# A nanobody against a gammaproteobacterial ankyrin repeat protein

The target is an ankyrin repeat domain-containing protein from Gammaproteobacteria, or possibly one domain of it: MFFSDFNSTWLLLNKGADINAVNNNNMNALYTADTSKARMLIKSGININNKSKLGHTALYYAHLLNDRNMMSVLMDAGIEISHKEQKRYKRYAA

The starting binder is a nanobody: QVQLQESGGGLVQAGGSLRLSCAASGSLFSIYPYGWYRQAPGKQREFVAISVLGRIRYAGSVKGRFTISRDNAKNTVYLQMNSLEPEDTAVYYCNVDIDYDEYWGQGTQVTVSA

Predicted starting complex, target first:
């Protein structure tokens, strides 16, 4: 059984789930969200700049998966872009 | 620091199968993103597959035929290649991305004859 729709995420938050809860790799729900869920989580105040055990935000993983829609969602929300990420984005955007 | 060793390449007839292995050294294997790329003679290196945080992405040309998997206990990444075609002939490279620094193996040759 899986919960992938907007209403399922909203129901979990309404049952007192901690929006900023993290797994064993220090990753919150933003790291596995699709774009619809990500927008909802961001609007609900999730820590967009959460860092994994490796020190990376969700943007790093979206880039590795070539998920341009998610990258746009995160960047529009003001996610921190590291110096190394800035270098990659300049190369990629050119 | 991280060393990658590919194996399992060789010569195979079209329609055949090969399993590539990539042994990785270092710590924190389970969180590192690992991928497979290939380079045919005279062509640019191209993406084949990536495994990161339980998610997998394939290049369209190999989807349904190739399967990436990981054995975290052995620090090894695999590429199962089925229904091989002559167009799959290339040197296959394992790579890992650690903080936007990419590390590559030496490559293993896969040759698919008609």
């Amino acid at each position: 059984m899986f919960f992938s729709d907007f209403n399922s995420t909203w129901l979990l938050l309404n049952k007192g789930a901690d929006i900023n809860a993290v797994n064993n790799n220090n990753m919150n729900a933003l790291y596995t969200a699709d774009t619809s869920k990500a927008r909802m989580l961001i609007k609900s105040g999730i820590n967009i700049n959460n860092k994994s055990k490796l020190g990376h935000t969700a943007l790093y993983y979206a880039h590795l998966l070539n998920d341009r829609n998610m990258m746009s969602v995160l960047m529009d929300a003001g996610i921190e872009i590291s110096h190394k990420e800035q270098k990659r984005y300049k190369r990629y955007a050119a | 620091q991280v060393q990658l060793q590919e194996s399992g390449g060789g010569l195979v007839q079209a329609g055949g199968s090969l399993r590539l292995s990539c042994a990785a050294s270092g710590s924190l294997f389970s969180i590192y993103p690992y991928g497979w790329y290939r380079q045919a003679p005279g062509k640019q290196r191209e993406f084949v597959a990536i495994s990161v945080l339980g998610r997998i992405r394939y290049a369209g040309s190999v989807k349904g035929r190739f399967t990436i998997s990981r054995d975290n206990a052995k620090n090894t990444v695999y590429l199962q290649m089925n229904s091989l075609e002559p167009e799959d002939t290339a040197v296959y490279y394992c790579n890992v991305d650690i903080d936007y620094d990419e590390y590559w193996g030496q490559g293993t040759q896969v040759t698919v004859s008609a």

The site combines target helices and loops. With each chain numbered sequentially, not by an antibody scheme, the binder's first two recognition loops, CDR1 and CDR2, cover a largely hydrophobic surface that includes target M27, L54, Y61, L64 and L65. CDR3 meets a more polar region around target H56, Y60, K84, E85 and R88.

All structures and outcomes here are computed, with nothing measured in a laboratory. Each trial is compared with the parent, the best design up to that point.

## Trial 1: I to V at position 98

Valine leaves the modelled interaction about the same, and the parent stays. Neither side chain makes steady contact with the target, which may explain why one carbon matters so little. Next door, binder D97 gains packing against target Y60 without evident benefit.

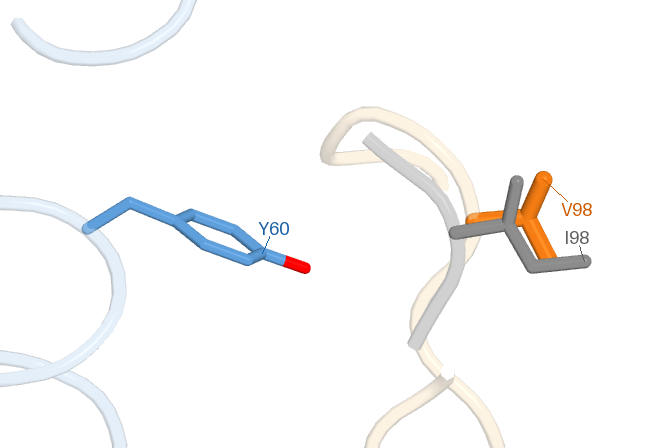
I to V at position 98 near target Y60, with the old side chain gray, the new one orange and the target blue. The close-ups each come from a single predicted structure, whose polar contacts are dashed; the text follows the consensus of the predictions, so the two can differ.

## Trial 2: Y to L at position 32 and P to V at position 33

These CDR1 changes bring a predicted loss and are dropped. In the parent, Y32 rests on target L54 and P33 on target L64. The variant cannot be placed reliably on the target. Both replacements are hydrophobic, so side-chain shape or loop conformation may be at issue, but neither change can be singled out.

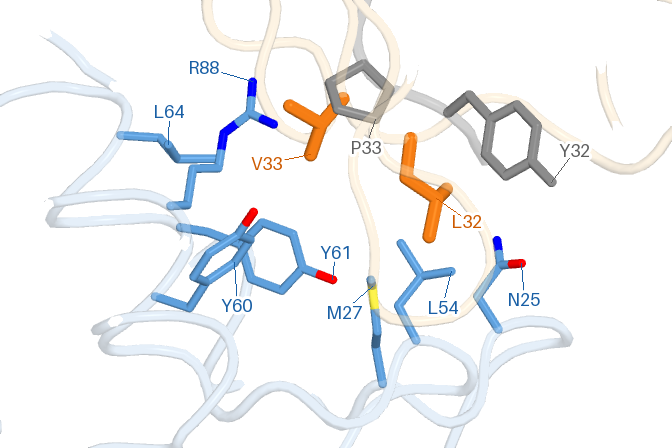
Y to L at position 32 and P to V at position 33, with target residues including L54, Y60 and L64.

## Trial 3: Y to F at position 100

With phenylalanine, predicted affinity is essentially unchanged, so tyrosine stays. Binder Y100 lies against target Y60, K84, E85 and R88 and hydrogen-bonds to E85. Phenylalanine gives up that bond but retains the packing and also reaches target H56 and Y89. The hydroxyl appears dispensable.

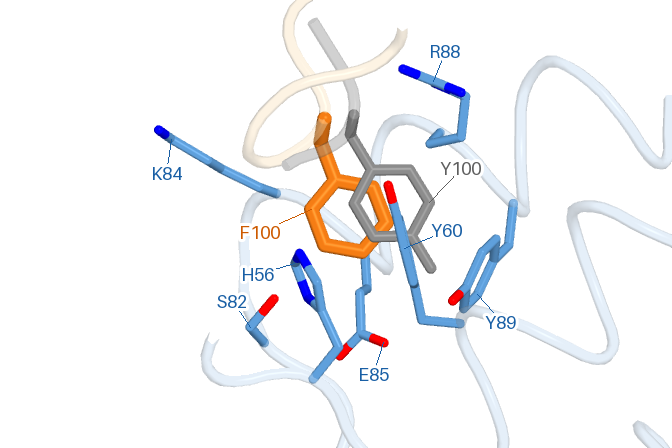
Y to F at position 100 among target H56, Y60, K84, E85, R88 and Y89.

## Trial 4: Y to G at position 100

The modelled interaction gets weaker with glycine, which is discarded. It removes the side chain lodged among target Y60, K84, E85 and R88, and no dependable binding arrangement emerges. Charged residues offer nonpolar surface along their carbon chains, so lost packing is a plausible cause, as is a more flexible loop.

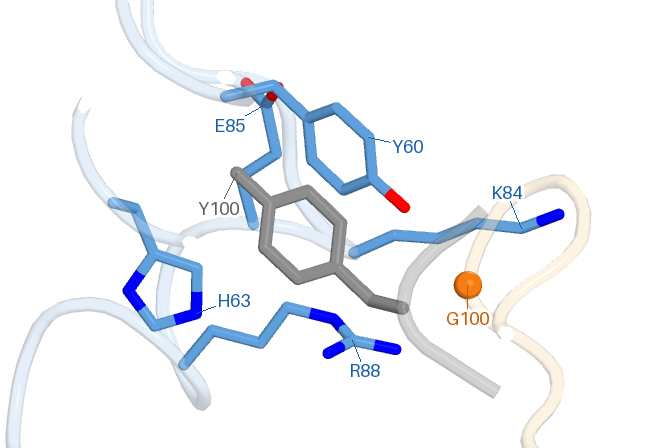
Y to G at position 100 beside target Y60, K84, E85 and R88.

## Trial 5: L to D at position 53, Y to S at position 100 and D to H at position 101

Predicted affinity is lower for this combination, and the parent stands. The variant's placement is uncertain, but each change has a possible cost. Aspartate puts charge where leucine meets target M27 and Y61, serine removes the ring at position 100, and histidine replaces an acid paired with target K84.

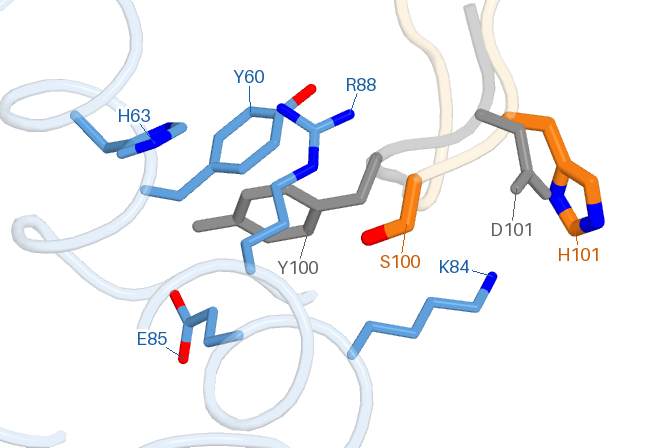
Y to S at position 100 and D to H at position 101, overlaid on the parent's pose near target Y60, K84 and R88.

## Trial 6: L to Y at position 28

Tyrosine makes no appreciable difference to the modelled interface and is not retained. Binder L28 only grazes target L54, and the larger ring finds no lasting partner. Extra bulk at this edge seems to go unused.

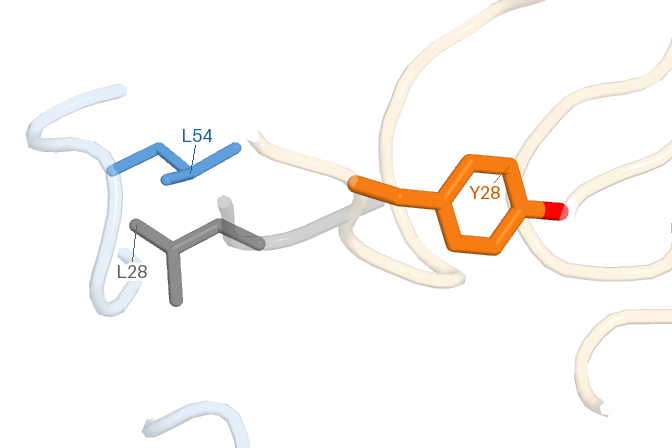
L to Y at position 28 near target L54.

## Trial 7: L to P at position 53

Proline produces a large predicted gain, and this design becomes the parent. Like leucine, it sits against target M27 and Y61, while nearby binder R55 gains packing on target T32. So modest a shift in contacts hardly explains the size of the effect. Proline restricts the backbone and may hold CDR2 in a shape suited to this surface.

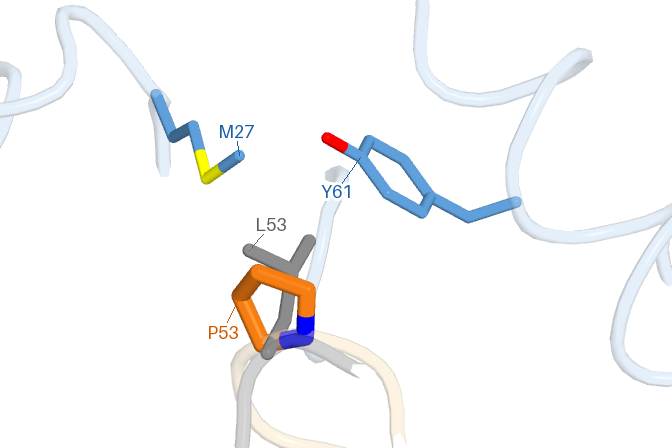
L to P at position 53 with target M27 and Y61.

## Trial 8: S to E at position 30, R to I at position 57 and D to Y at position 97

The modelled interface deteriorates under these changes, and none is kept. Binder E30 gains a hydrogen bond to target N25, which serine only brushes. However, I57 loses arginine's hydrogen bond to the target L65 backbone and most of its packing there. Binder Y97 still meets target L64 but lacks aspartate's hydrogen bond to target Y60, and binder D99 loses its bond to target H56. The lost polar contacts probably outweigh the new one.

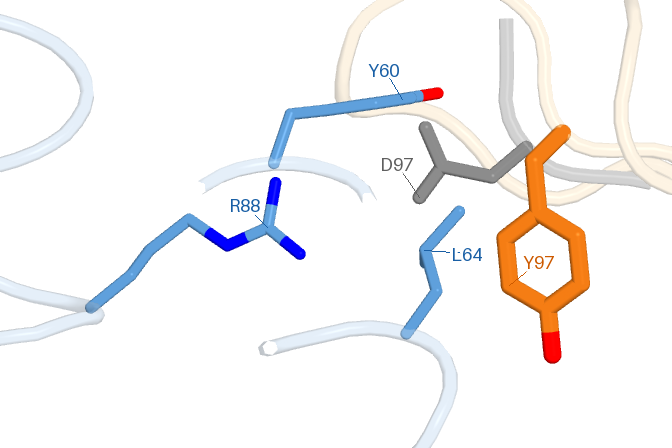
D to Y at position 97 among target Y60, L64 and R88.

## Trial 9: Y to R at position 32, I to V at position 98 and Y to F at position 100

The modelled interaction gets stronger, and all three changes pass into the parent. Binder R32 preserves packing on target L54, and V98 lightly touches target Y60. F100 keeps tyrosine's packing partners, losing the hydrogen bond to target E85 and making a backbone hydrogen bond with target R88. Binder L28 and D97 also settle against target L54 and Y60, respectively.

The changes at 98 and 100 are each neutral in the starting design. That hints at a role for arginine, but the parent now differs and the changes may cooperate.

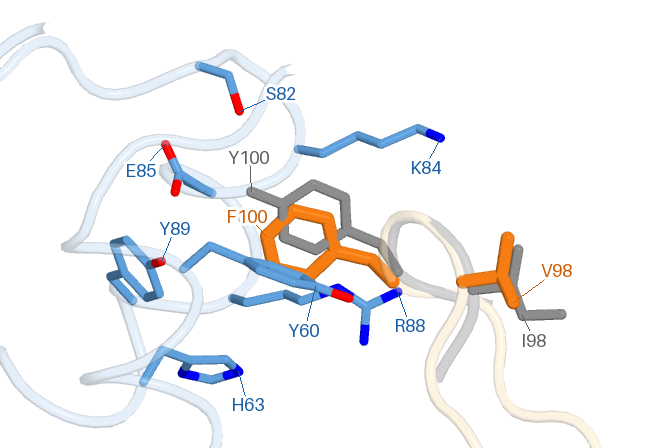
Y to F at position 100 and I to V at position 98, with target Y60, K84, E85 and R88.

## Trial 10: V to R at position 52 and R to Y at position 57

A large predicted loss follows these CDR2 changes, so both are dropped. The parent's V52 nestles against target Y61 and L65, and its R57 also lies on L65. The variant has no reliable orientation. A long, charged side chain may fit poorly in valine's hydrophobic space, although the change at 57 could contribute too.

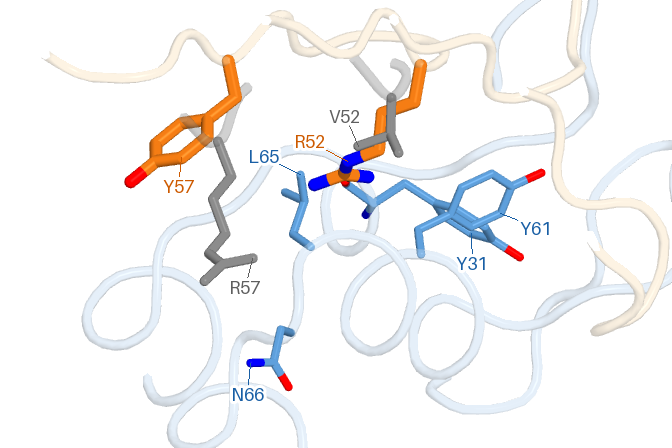
V to R at position 52 and R to Y at position 57 near target Y31, Y61, L65 and N66.

## Trial 11: R to K at position 32

Predicted affinity holds about level with lysine, and arginine stays. Lysine keeps the positive charge but has only a glancing contact with target L54. Elsewhere, binder I31 gains packing on target S52, while target Y60 gains a backbone hydrogen bond with binder D99 and loses packing from binder D97. These shifts may cancel.

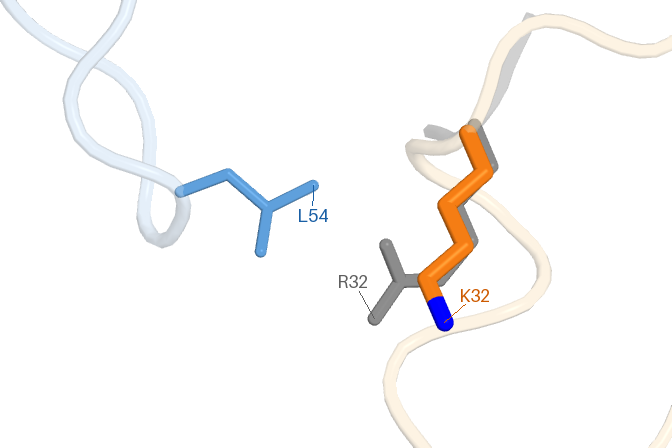
R to K at position 32 beside target L54.

## Trial 12: F to W at position 100

Tryptophan gives neither a predicted gain nor a loss, so the parent is unchanged. It retains packing on target Y60, K84, E85 and R88 and adds target H63, but the backbone hydrogen bond with R88 disappears. The site seems to accommodate a larger ring without rewarding it.

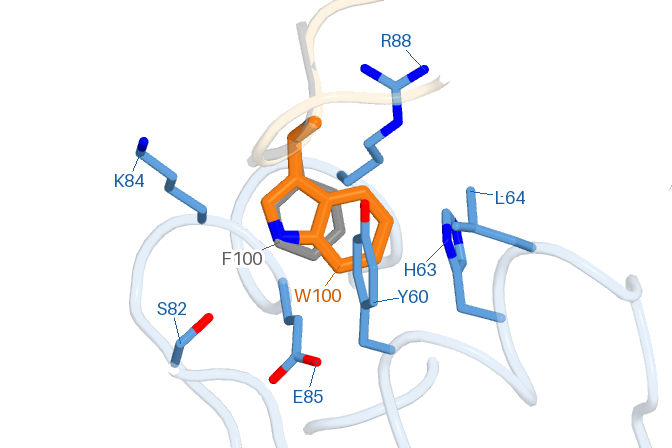
F to W at position 100 among target Y60, H63, K84, E85 and R88.

## Trial 13: P to G at position 33

The modelled interface improves with glycine, which is carried forward. Proline rests against target Y60 and L64, whereas glycine scarcely reaches L64, and binder R32 loses packing on target L54. In exchange, binder I31 now meets target K53, I50 meets target L65, and V52 meets target L64. Removing the ring may let CDR1 and CDR2 seat more closely, so that a local loss benefits the wider interface.

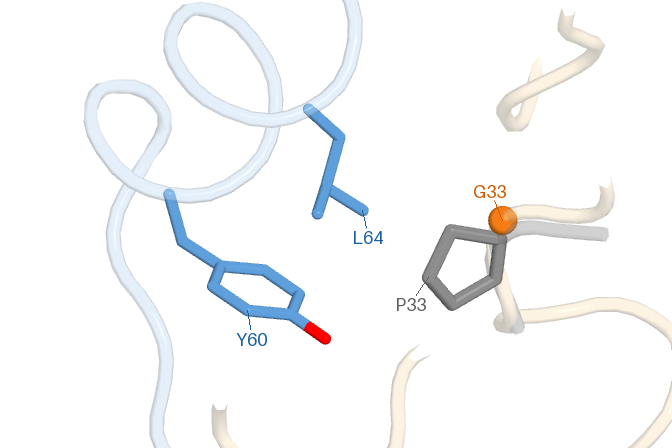
P to G at position 33 near target Y60 and L64.

## Trial 14: I to L at position 31 and R to Y at position 32

This pair makes the modelled interaction weaker and is set aside. Binder L31 keeps most of isoleucine's contacts but loses target M27. Binder Y32 packs more fully on target L54 than arginine does, while binder L28 loses its packing there. Isoleucine's branching may suit the surface at M27, though the trial does not isolate that change.

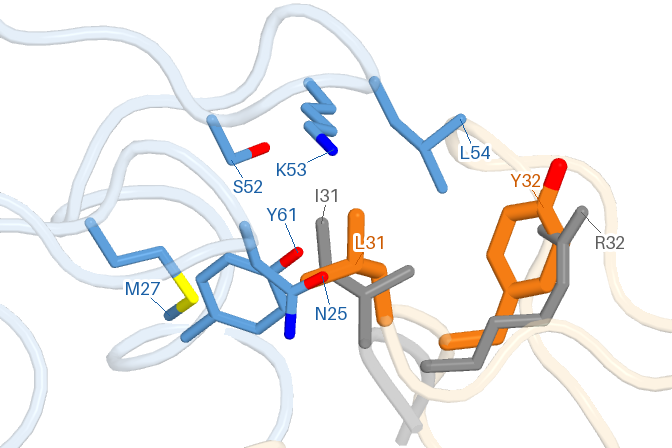
I to L at position 31 and R to Y at position 32, with target N25, M27, K53, L54 and Y61.

## Trial 15: L to M at position 28 and F to L at position 100

Predicted affinity is higher with methionine and leucine, and both join the parent. Binder M28 keeps contact with target L54 and extends to target K53, perhaps through its longer, flexible chain. L100 gives up target H63 and Y89 but holds Y60, K84, E85 and R88, including the backbone hydrogen bond. Binder D101 also gains a salt bridge with target K84. Either change could drive the gain, but position 100 evidently need not be aromatic.

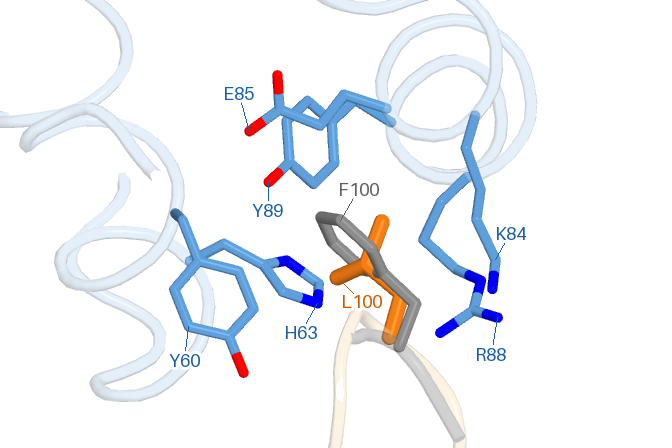
F to L at position 100 among target Y60, H63, K84, E85, R88 and Y89.

## Trial 16: D to F at position 99, L to I at position 100 and D to E at position 101

The modelled interface deteriorates sharply with these CDR3 changes, which are discarded. Binder F99 lies against target H63, R88 and Y89, giving up aspartate's hydrogen bond to target H56 and its salt bridge and backbone bond with target K84. I100 retains only target Y60, and E101 fails to keep the other salt bridge to K84. Binder R55 and D97 also lose packing on target T32 and L64, respectively. The new aromatic contacts apparently cannot replace this network.

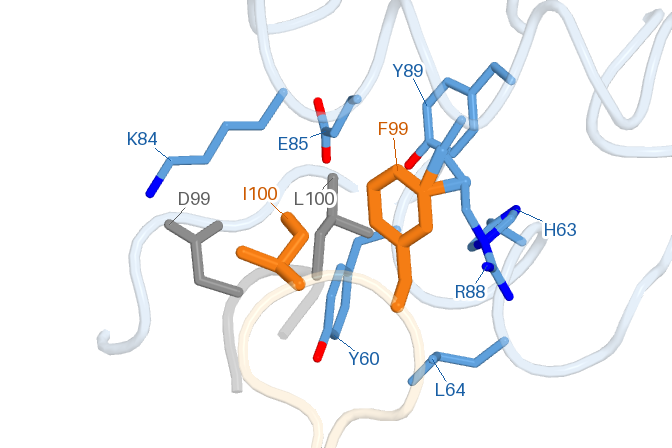
D to F at position 99 and L to I at position 100, with the parent overlaid on the new pose near target Y60, H63, K84, R88 and Y89.

## Trial 17: P to H at position 53

Histidine makes predicted affinity much lower, and proline stays. The parent's P53 fits against target M27 and Y61, but the variant's position is too uncertain for a comparison of contacts. Histidine is larger and more polar and lacks proline's backbone constraint, any of which could matter.

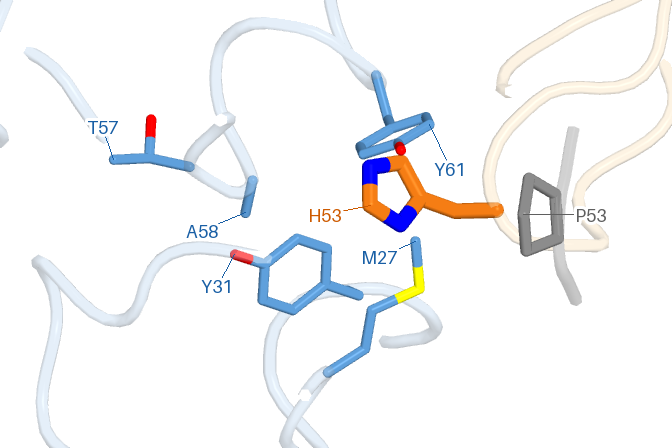
P to H at position 53, overlaid on the parent's pose with target residues including M27 and Y61.

## The resulting design

The best design overall comes from trial 15: QVQLQESGGGLVQAGGSLRLSCAASGSMFSIRGYGWYRQAPGKQREFVAISVPGRIRYAGSVKGRFTISRDNAKNTVYLQMNSLEPEDTAVYYCNVDVDLDEYWGQGTQVTVSA

It differs from the start by M28, R32, G33, P53, V98 and L100. Its modelled interaction is far stronger, and its interface is predicted with confidence.

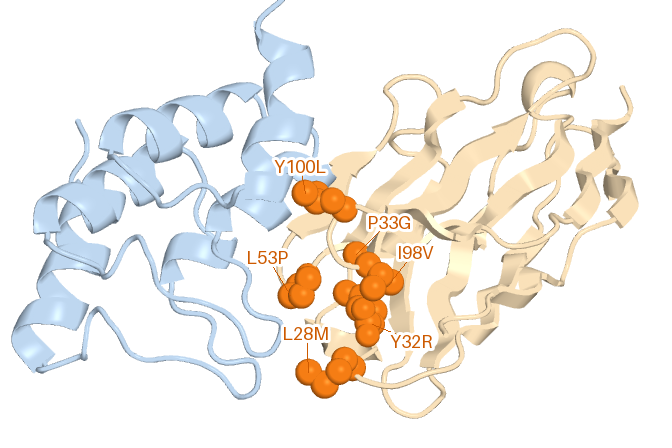
The whole final complex, with the target pale blue, the binder pale orange and side chains that differ from the start as orange spheres.

## What this target wants from a binder

In CDR2, the predictions favor compact hydrophobic side chains. Binder I50, V52 and P53 together cover target M27, Y61, L64 and L65, with proline at 53 giving the clearest single gain. Arginines border this patch, with binder R55 pairing with target D67 and binder R57 hydrogen-bonding to the target L65 backbone.

In CDR1, they favor glycine over proline at 33, alongside an isoleucine at 31 that spans target N25, M27, K53 and L54. Binder M28 and R32 add packing on L54, though neither has a benefit shown in isolation, and lysine serves about as well at 32.

In CDR3, they favor a sizeable hydrophobic residue amid aspartates. Binder D97 bonds to target Y60, D99 to target H56, and both D99 and D101 pair with target K84. Leucine suffices at 100, where the aromatic residues tried perform about alike.

The predictions argue against histidine at 53 and glycine at 100. Less certainly, since the evidence comes from combined changes, they also discourage charge at 52 or 53 and replacement of binder I31, R57 or the CDR3 aspartates.